Designing a small binder for a TfoX N-terminal domain-containing protein

The starting design is an 82-residue helical minibinder that lays its third helix across the strands and loops of a TfoX N-terminal domain-containing protein. All structures and outcomes here are computed predictions, plausible but untested by experiment.

The target sequence is: MTHPELQNLRALFTGDPDVQPSMMFGSACLKVRGKVFTAFHAGFMVFKLPPDAHAGALALEGARRWNPSGRRVLREWVAVPEEQHAHFQELALAAARFVGSSLRRKNNV

The starting binder is: SETVEEAMERIKRRFGLTTEEIDDMKADPDAFEFALENYRSRLEERRRQGVSRRELERDEREYARDLEEFERLLERLRRERQ

A model of the two together, with the target as the first chain:
């Protein structure tokens, strides 16, 4: 993992034992409890985001819904160009919370 | 006839996947999307290298068929894991 933006995001989570760096099919990424929430690919960072953060990220210049297959966009993912790196820390925190909380979404207390 | 495990081994070989990558896709449906992006990137690279339009169109049709098969197999494996 050599891209500076992903290095900066990795540092953001050094105190969190649930967050680990990984590689998925040649893409450097971060996982929370085994689930990917952000990755760097070909000049973009992709983030899995809840509705409000997703809408905000999509409004950034050059951002688009992520379409890895070329056949259909993914509802919860946004691809944000690396030029928008000033927003990446906030987006990564939102993505980590969103993905990390999904395992507790339906607690019947 | 071909079992789900035999079909997955054939697909693994065809896409050049590791056992670890297969395990990632079984555990996290979003991991499959990274495999798709990687495969499309390789097709784009072939296009930049000057592979003919006719050959690329054939590759894209084969890719679409393989993708549908792969998605169905992953869904079966995820259900069996439950």
């Amino acid at each position: 993992m050599t891209h500076p933006e992903l290095q900066n995001l990795r540092a953001l989570f050094t105190g969190d034992p649930d967050v680990q760096p990984s590689m998925m099919f040649g893409s450097a990424c971060l996982k929370v409890r085994g689930k990917v929430f952000t990755a760097f690919h070909a000049g973009f960072m992709v983030f899995k985001l809840p509705p409000d953060a997703h809408a905000g990220a999509l409004a950034l210049e050059g951002a688009r819904r992520w379409n890895p297959s070329g056949r259909r966009v993914l509802r919860e993912w946004v691809a944000v160009p690396e030029e928008q790196h000033a927003h990446f820390q906030e987006l990564a925190l939102a993505a980590a919370r969103f993905v990390g909380s999904s395992l507790r979404r339906k607690n019947n207390v | 006839s071909e079992t789900v495990e035999e079909a997955m081994e054939r697909i693994k070989r065809r896409f050049g996947l590791t056992t670890e990558e297969i395990d990632d896709m079984k555990a996290d449906p979003d991991a499959f999307e990274f495999a798709l992006e990687n495969y499309r990137s390789r097709l784009e690279e072939r296009r930049r290298q000057g592979v003919s339009r006719r050959e690329l169109e054939r590759d894209e049709r084969e890719y679409a068929r393989d993708l549908e098969e792969f998605e169905r197999l992953l869904e079966r494996l995820r259900r069996e894991r439950q």

The binder's second helix and the loop before it meet the target's Phe25, while its fourth helix reaches the target's Arg71. Each design makes one mutation in the reference, the best binder so far.

The binder's Glu21, in the second helix, rests against the target's Phe25. Is Glu21 to Phe predicted to bind more tightly than the reference? No, far less tightly. The new ring touches the target's Met24 and Phe25, but the binder's Met25, Asp30 and Phe34 each lose a contact. The bulk may unsettle the surrounding fit.

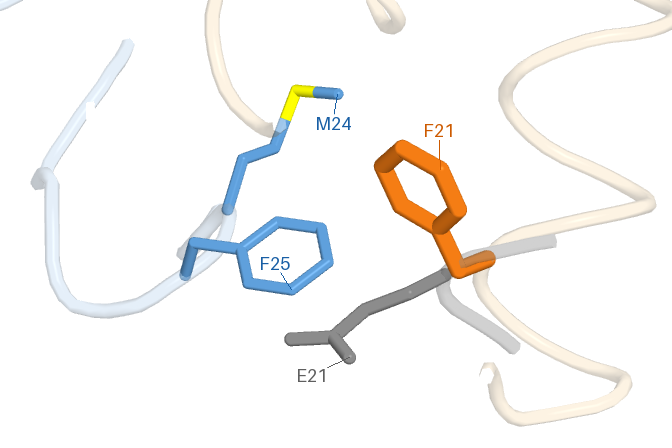
Glu21 to Phe beside the target's Met24 and Phe25, with the old side chain gray, the new one orange and target residues blue. Dashes in these pictures mark polar contacts in a single prediction; the discussion ignores those that don't recur across predictions.

The binder's Phe34, in the third helix, nestles among the target's Met24, Val36, Ala39, Val46, Trp66 and Trp77. Would you agree that Phe34 to Arg makes a better binder? The prediction disagrees: it binds far worse. No reliable bound arrangement emerges, probably because this greasy pocket cannot compensate a buried charge.

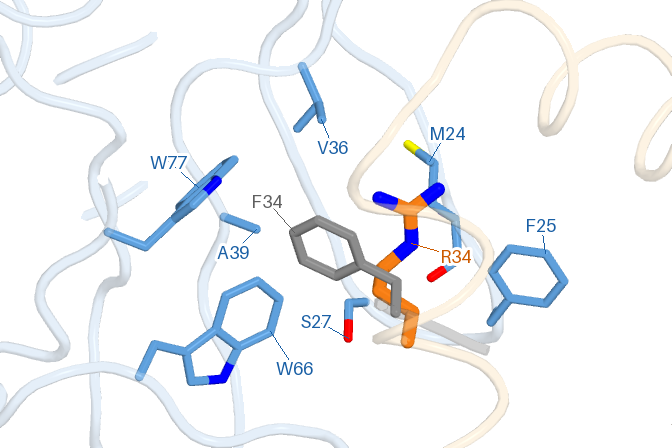
Phe34 to Arg, laid onto the earlier pose, among target residues including Met24, Val36, Trp66 and Trp77.

Asp30, early in the same helix, forms a salt bridge with the target's Lys48 and touches its Trp77. Is it correct that Asp30 to Asn outperforms the reference? No, it is predicted to underperform badly, and its placement on the target becomes uncertain. Asparagine is similar in size but neutral, which suggests that the charge matters.

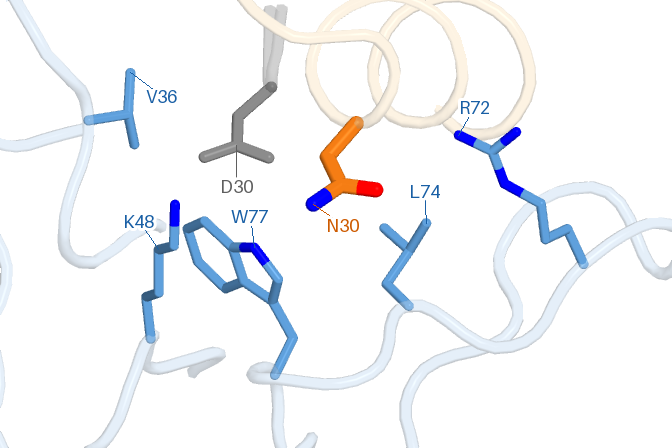
Asp30 to Asn near the target's Lys48 and Trp77.

Further along that helix, Leu36 touches the target's Ser69. Does Leu36 to Phe leave binding unchanged? No, modelled binding goes down. The ring adds contact with the target's Pro68, but the binder's Arg40 loses its hold on Asn67, Ser69 and Gly70. The larger side chain seems to crowd that target loop.

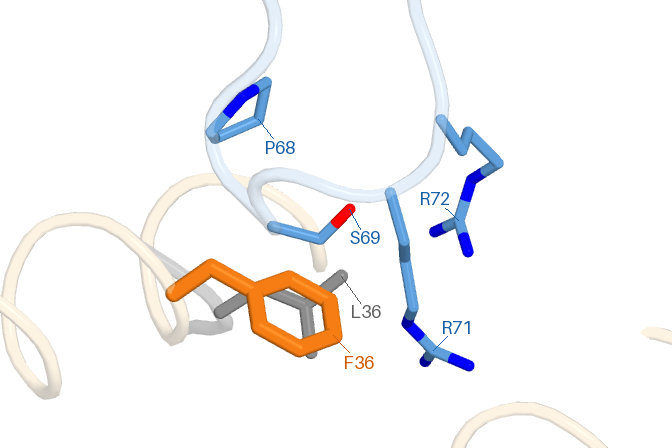
Leu36 to Phe beside the target's Pro68 and Ser69.

Glu21 to Asp shortens the binder side chain lying against the target's Phe25. If we need a binder at least as good as the reference, does this clear the bar? No, it is predicted to fall short. The Phe25 contact survives, so keeping both charge and contact is apparently not enough.

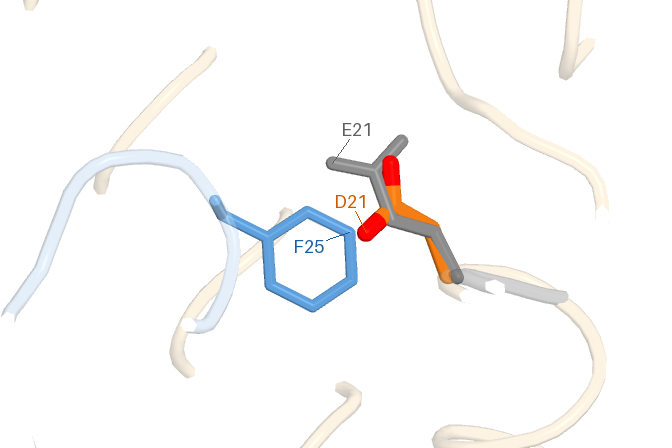
Glu21 to Asp beside the target's Phe25.

Glu21 to His offers the target's Phe25 a small polar ring instead. Does it help or harm? It harms predicted binding. Histidine also touches Phe25, so the contacts leave the loss unexplained. Glutamate's combination of length and charge may be what all three replacements lack.

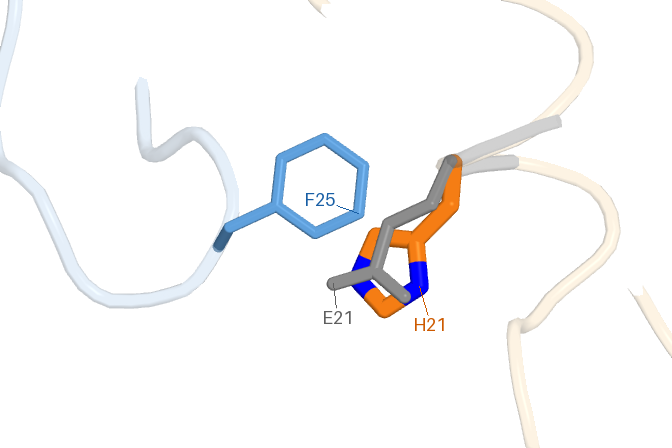
Glu21 to His beside the target's Phe25.

The binder's Glu33, in the third helix, lies on the target's Trp66, Pro68 and Leu74. Does Glu33 to Tyr bind more tightly? Yes, in the model it does. Tyrosine touches the same residues, and a broad ring probably suits their nonpolar surface better than a carboxylate. The binder's Glu37 also gains a hydrogen bond to the target's His41. This design becomes the reference.

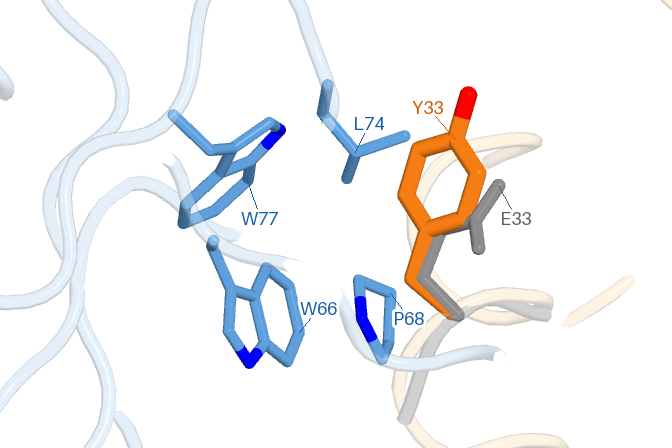
Glu33 to Tyr against the target's Trp66, Pro68 and Leu74.

Leu17, in the loop before the binder's second helix, only grazes the target's Phe25 in this reference. Would you agree that Leu17 to Tyr makes a better binder? The prediction agrees. Tyrosine settles against Phe25, and the binder's Asn38 regains a hydrogen bond to that residue's backbone. The longer aromatic side chain likely closes a gap. The reference now carries both tyrosines.

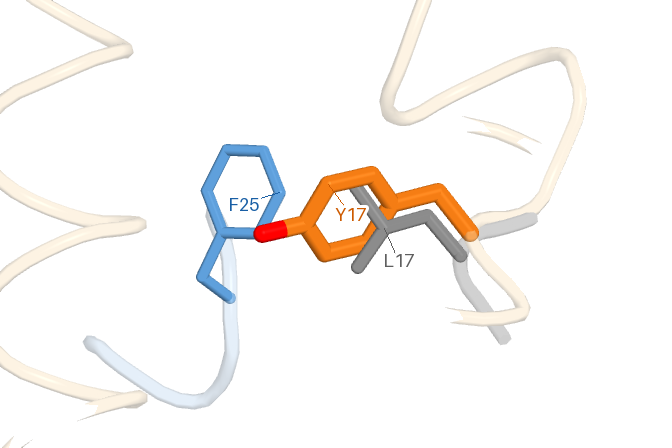
Leu17 to Tyr beside the target's Phe25.

The binder's Tyr33 covers the target's Trp66, Pro68 and Leu74. Is it correct that Tyr33 to Arg outperforms the reference? No, its computed performance is far poorer. Arginine reaches the same patch but brings a positive charge close to the target's Arg72. Repulsion and the missing ring may both contribute.

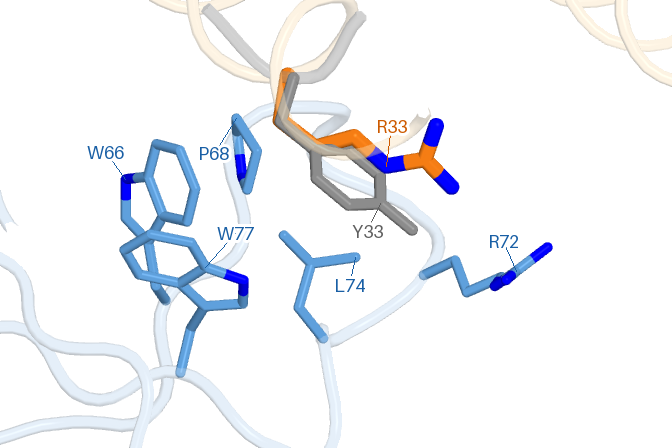
Tyr33 to Arg near the target's Trp66, Pro68, Arg72 and Leu74.

Arg81, in the binder's tail, has no lasting contact with the target. Does Arg81 to Asp leave binding unchanged? Yes, predicted binding is about the same, and the reference stays. Aspartate forms a salt bridge with the target's Lys35 and a backbone hydrogen bond with its Lys106, but exposed contacts from a tail may be worth little.

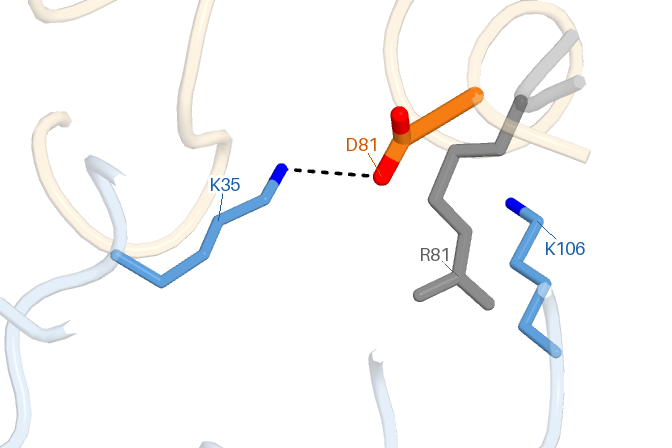
Arg81 to Asp near the target's Lys35 and Lys106.

The binder's Tyr17 leans on the target's Phe25. Does Tyr17 to Glu at least match the reference? No, it is expected to fall far short. Glutamate makes no stable target contact, and the binder's Phe34 and Glu37 lose contacts too. A charged group is probably a poor partner for Phe25 from this position.

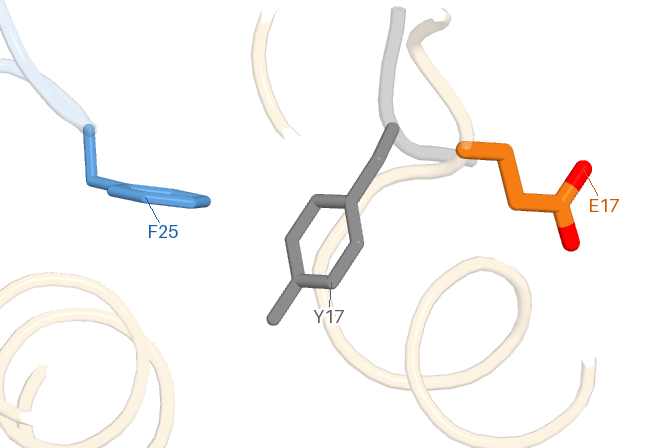
Tyr17 to Glu near the target's Phe25.

Leu67, in the binder's fourth helix, touches the target's Ser69 and Arg71. Does Leu67 to Glu help or harm? Neither, really, in the prediction, so leucine stays. Glutamate keeps both contacts and adds a salt bridge to Arg71, while the binder's Phe34 and Glu37 lose contacts with the target's His41. Gains and losses may cancel.

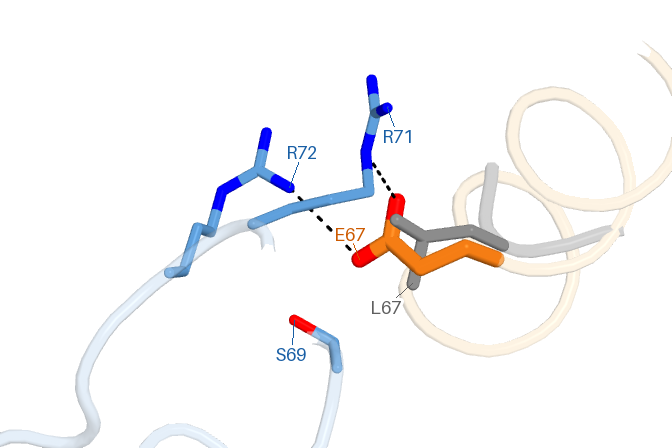
Leu67 to Glu beside the target's Ser69 and Arg71.

The binder's Met25, in the second helix, presses on the target's Phe25. Does Met25 to Asp bind more tightly? No, modelled binding is far weaker. Aspartate loses touch with the target, and the binder's Glu21, Asp24 and Ala27 shed contacts, though its Ile22 now meets Phe25. Without methionine's long nonpolar chain, the helix seems to shift.

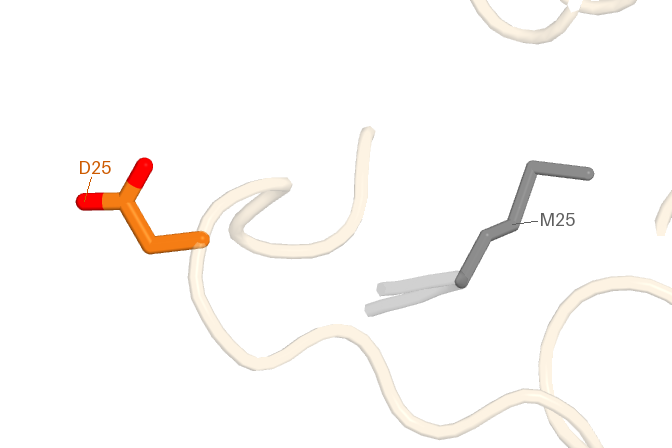
Met25 to Asp, with the old binder laid onto the new pose and no target residue close enough to draw.

The binder's Phe34 fills the pocket around the target's Met24, Val36 and Trp66, reaching as far as Val46 and Trp77. Would you agree that Phe34 to Leu makes a better binder? The prediction rates it about equal, and phenylalanine stays. Leucine touches only Met24, Val36, Ala39 and Trp66. Taken with the arginine design, this suggests that nonpolar filling matters more than aromaticity.

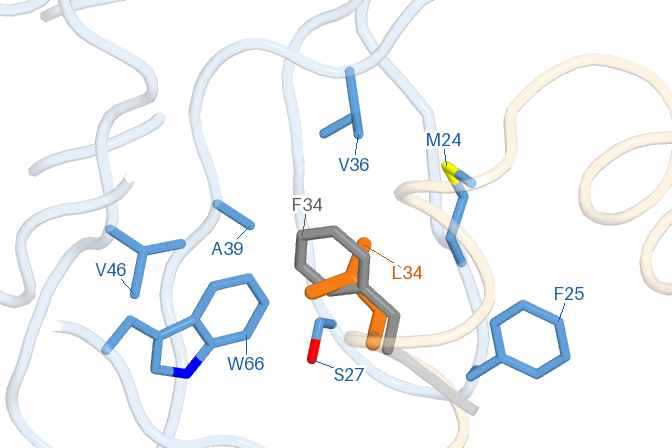
Phe34 to Leu among target residues including Met24, Val36, Ala39 and Trp66.

Tyr33 to Val puts a small nonpolar side chain where the binder's ring meets the target's Trp66, Pro68 and Leu74. Is it correct that this outperforms the reference? No, it is predicted to do far worse. Valine touches all three, but the binder's Glu37 loses its hydrogen bond to Trp66. Valine probably covers too little surface, and its branched shape also suits helices poorly.

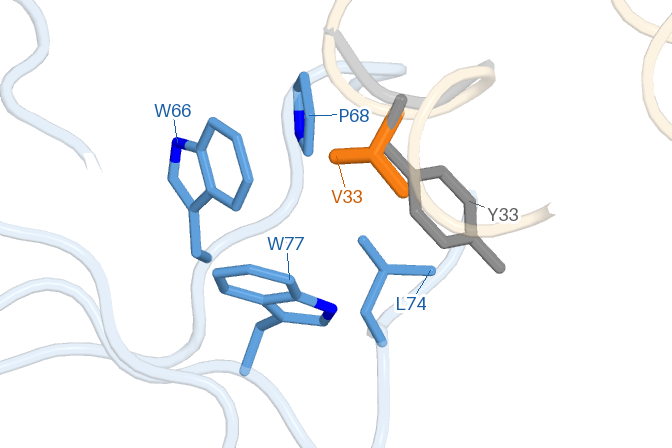
Tyr33 to Val against the target's Trp66, Pro68 and Leu74.

Arg40, in the binder's third helix, hydrogen-bonds to the backbone of the target's Pro68 and touches its Ser69 and Gly70. Does Arg40 to Leu leave binding unchanged? Yes, computed binding hardly moves, and arginine is kept. Leucine retains only the Ser69 contact, so the hydrogen bond appears dispensable.

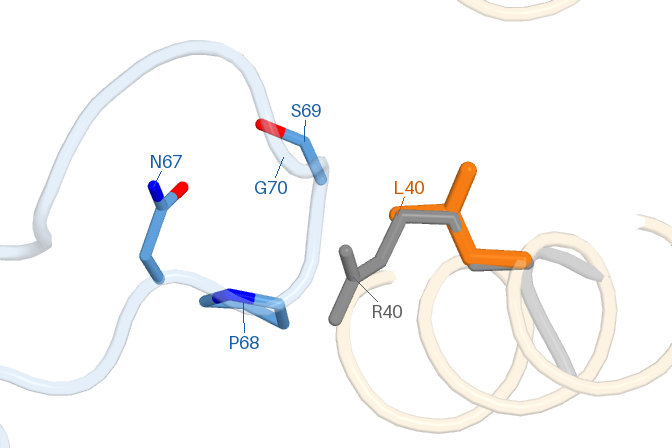
Arg40 to Leu beside the target's loop from Asn67 to Gly70.

Glu60, in the binder's fourth helix, makes no persistent target contact. Does Glu60 to Trp give a binder at least as good as the reference? Yes, it roughly matches it in the prediction, without replacing it. Tryptophan finds no stable contact either, presumably because the position lies outside the interface.

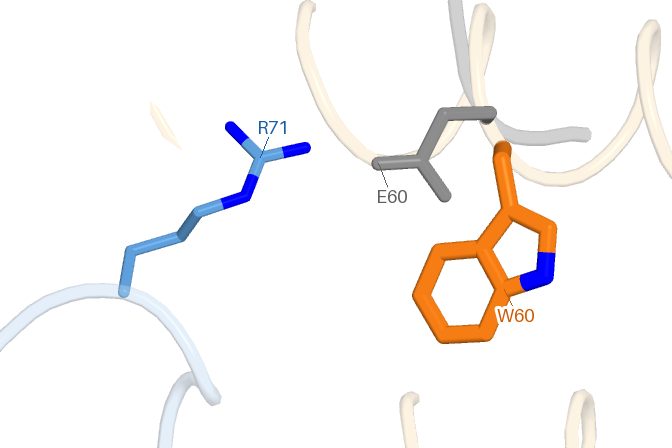
Glu60 to Trp, with the target's Arg71 nearby.

Arg40 to Lys keeps a positive charge where the binder meets the target's Pro68, Ser69 and Gly70. Does it help or harm? Neither, according to the model, so the reference stands. Lysine hydrogen-bonds to the backbones of the target's Asn67 and Pro68. Since leucine does about as well, this position seems tolerant.

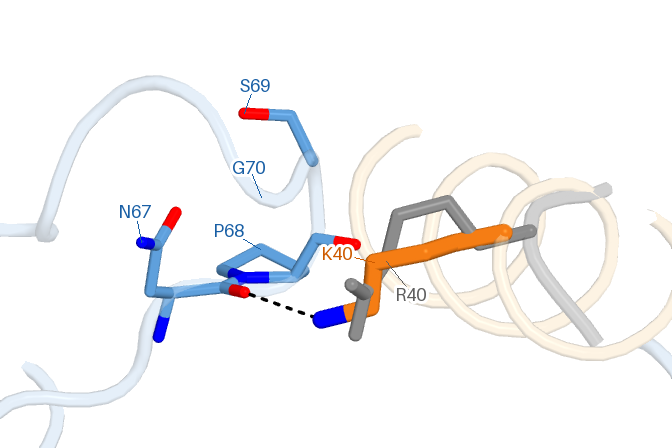
Arg40 to Lys beside the target's loop from Asn67 to Gly70.

The best design overall carries Leu17 to Tyr and Glu33 to Tyr. It is predicted to bind far better than the start, with a confidently modelled interface.

Its sequence is: SETVEEAMERIKRRFGYTTEEIDDMKADPDAFYFALENYRSRLEERRRQGVSRRELERDEREYARDLEEFERLLERLRRERQ

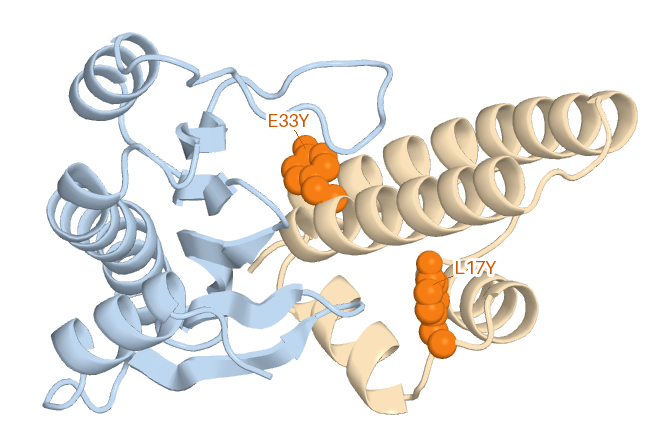
The whole final complex, with the target pale blue, the binder pale orange and the side chains that differ from the start as orange spheres.

For this target, the predictions favor well-fitted nonpolar contact at three places. The pocket lined by the target's Met24, Val36, Ala39 and Trp66 takes phenylalanine or leucine from binder position 34. The patch of Trp66, Pro68 and Leu74 prefers a broad ring, tyrosine, from position 33. The target's Phe25 is best surrounded by the binder's Tyr17, Met25 and Glu21. Among charged contacts, the predictions favor keeping the binder's Asp30 opposite the target's Lys48.

They argue against arginine at binder positions 33 and 34, acids at 17 and 25, a side chain as small as valine at 33, and added bulk at 21 or 36. Positions 40, 60, 67 and 81 tolerate the mutations tried, but new salt bridges from 67 and 81 bring no predicted gain.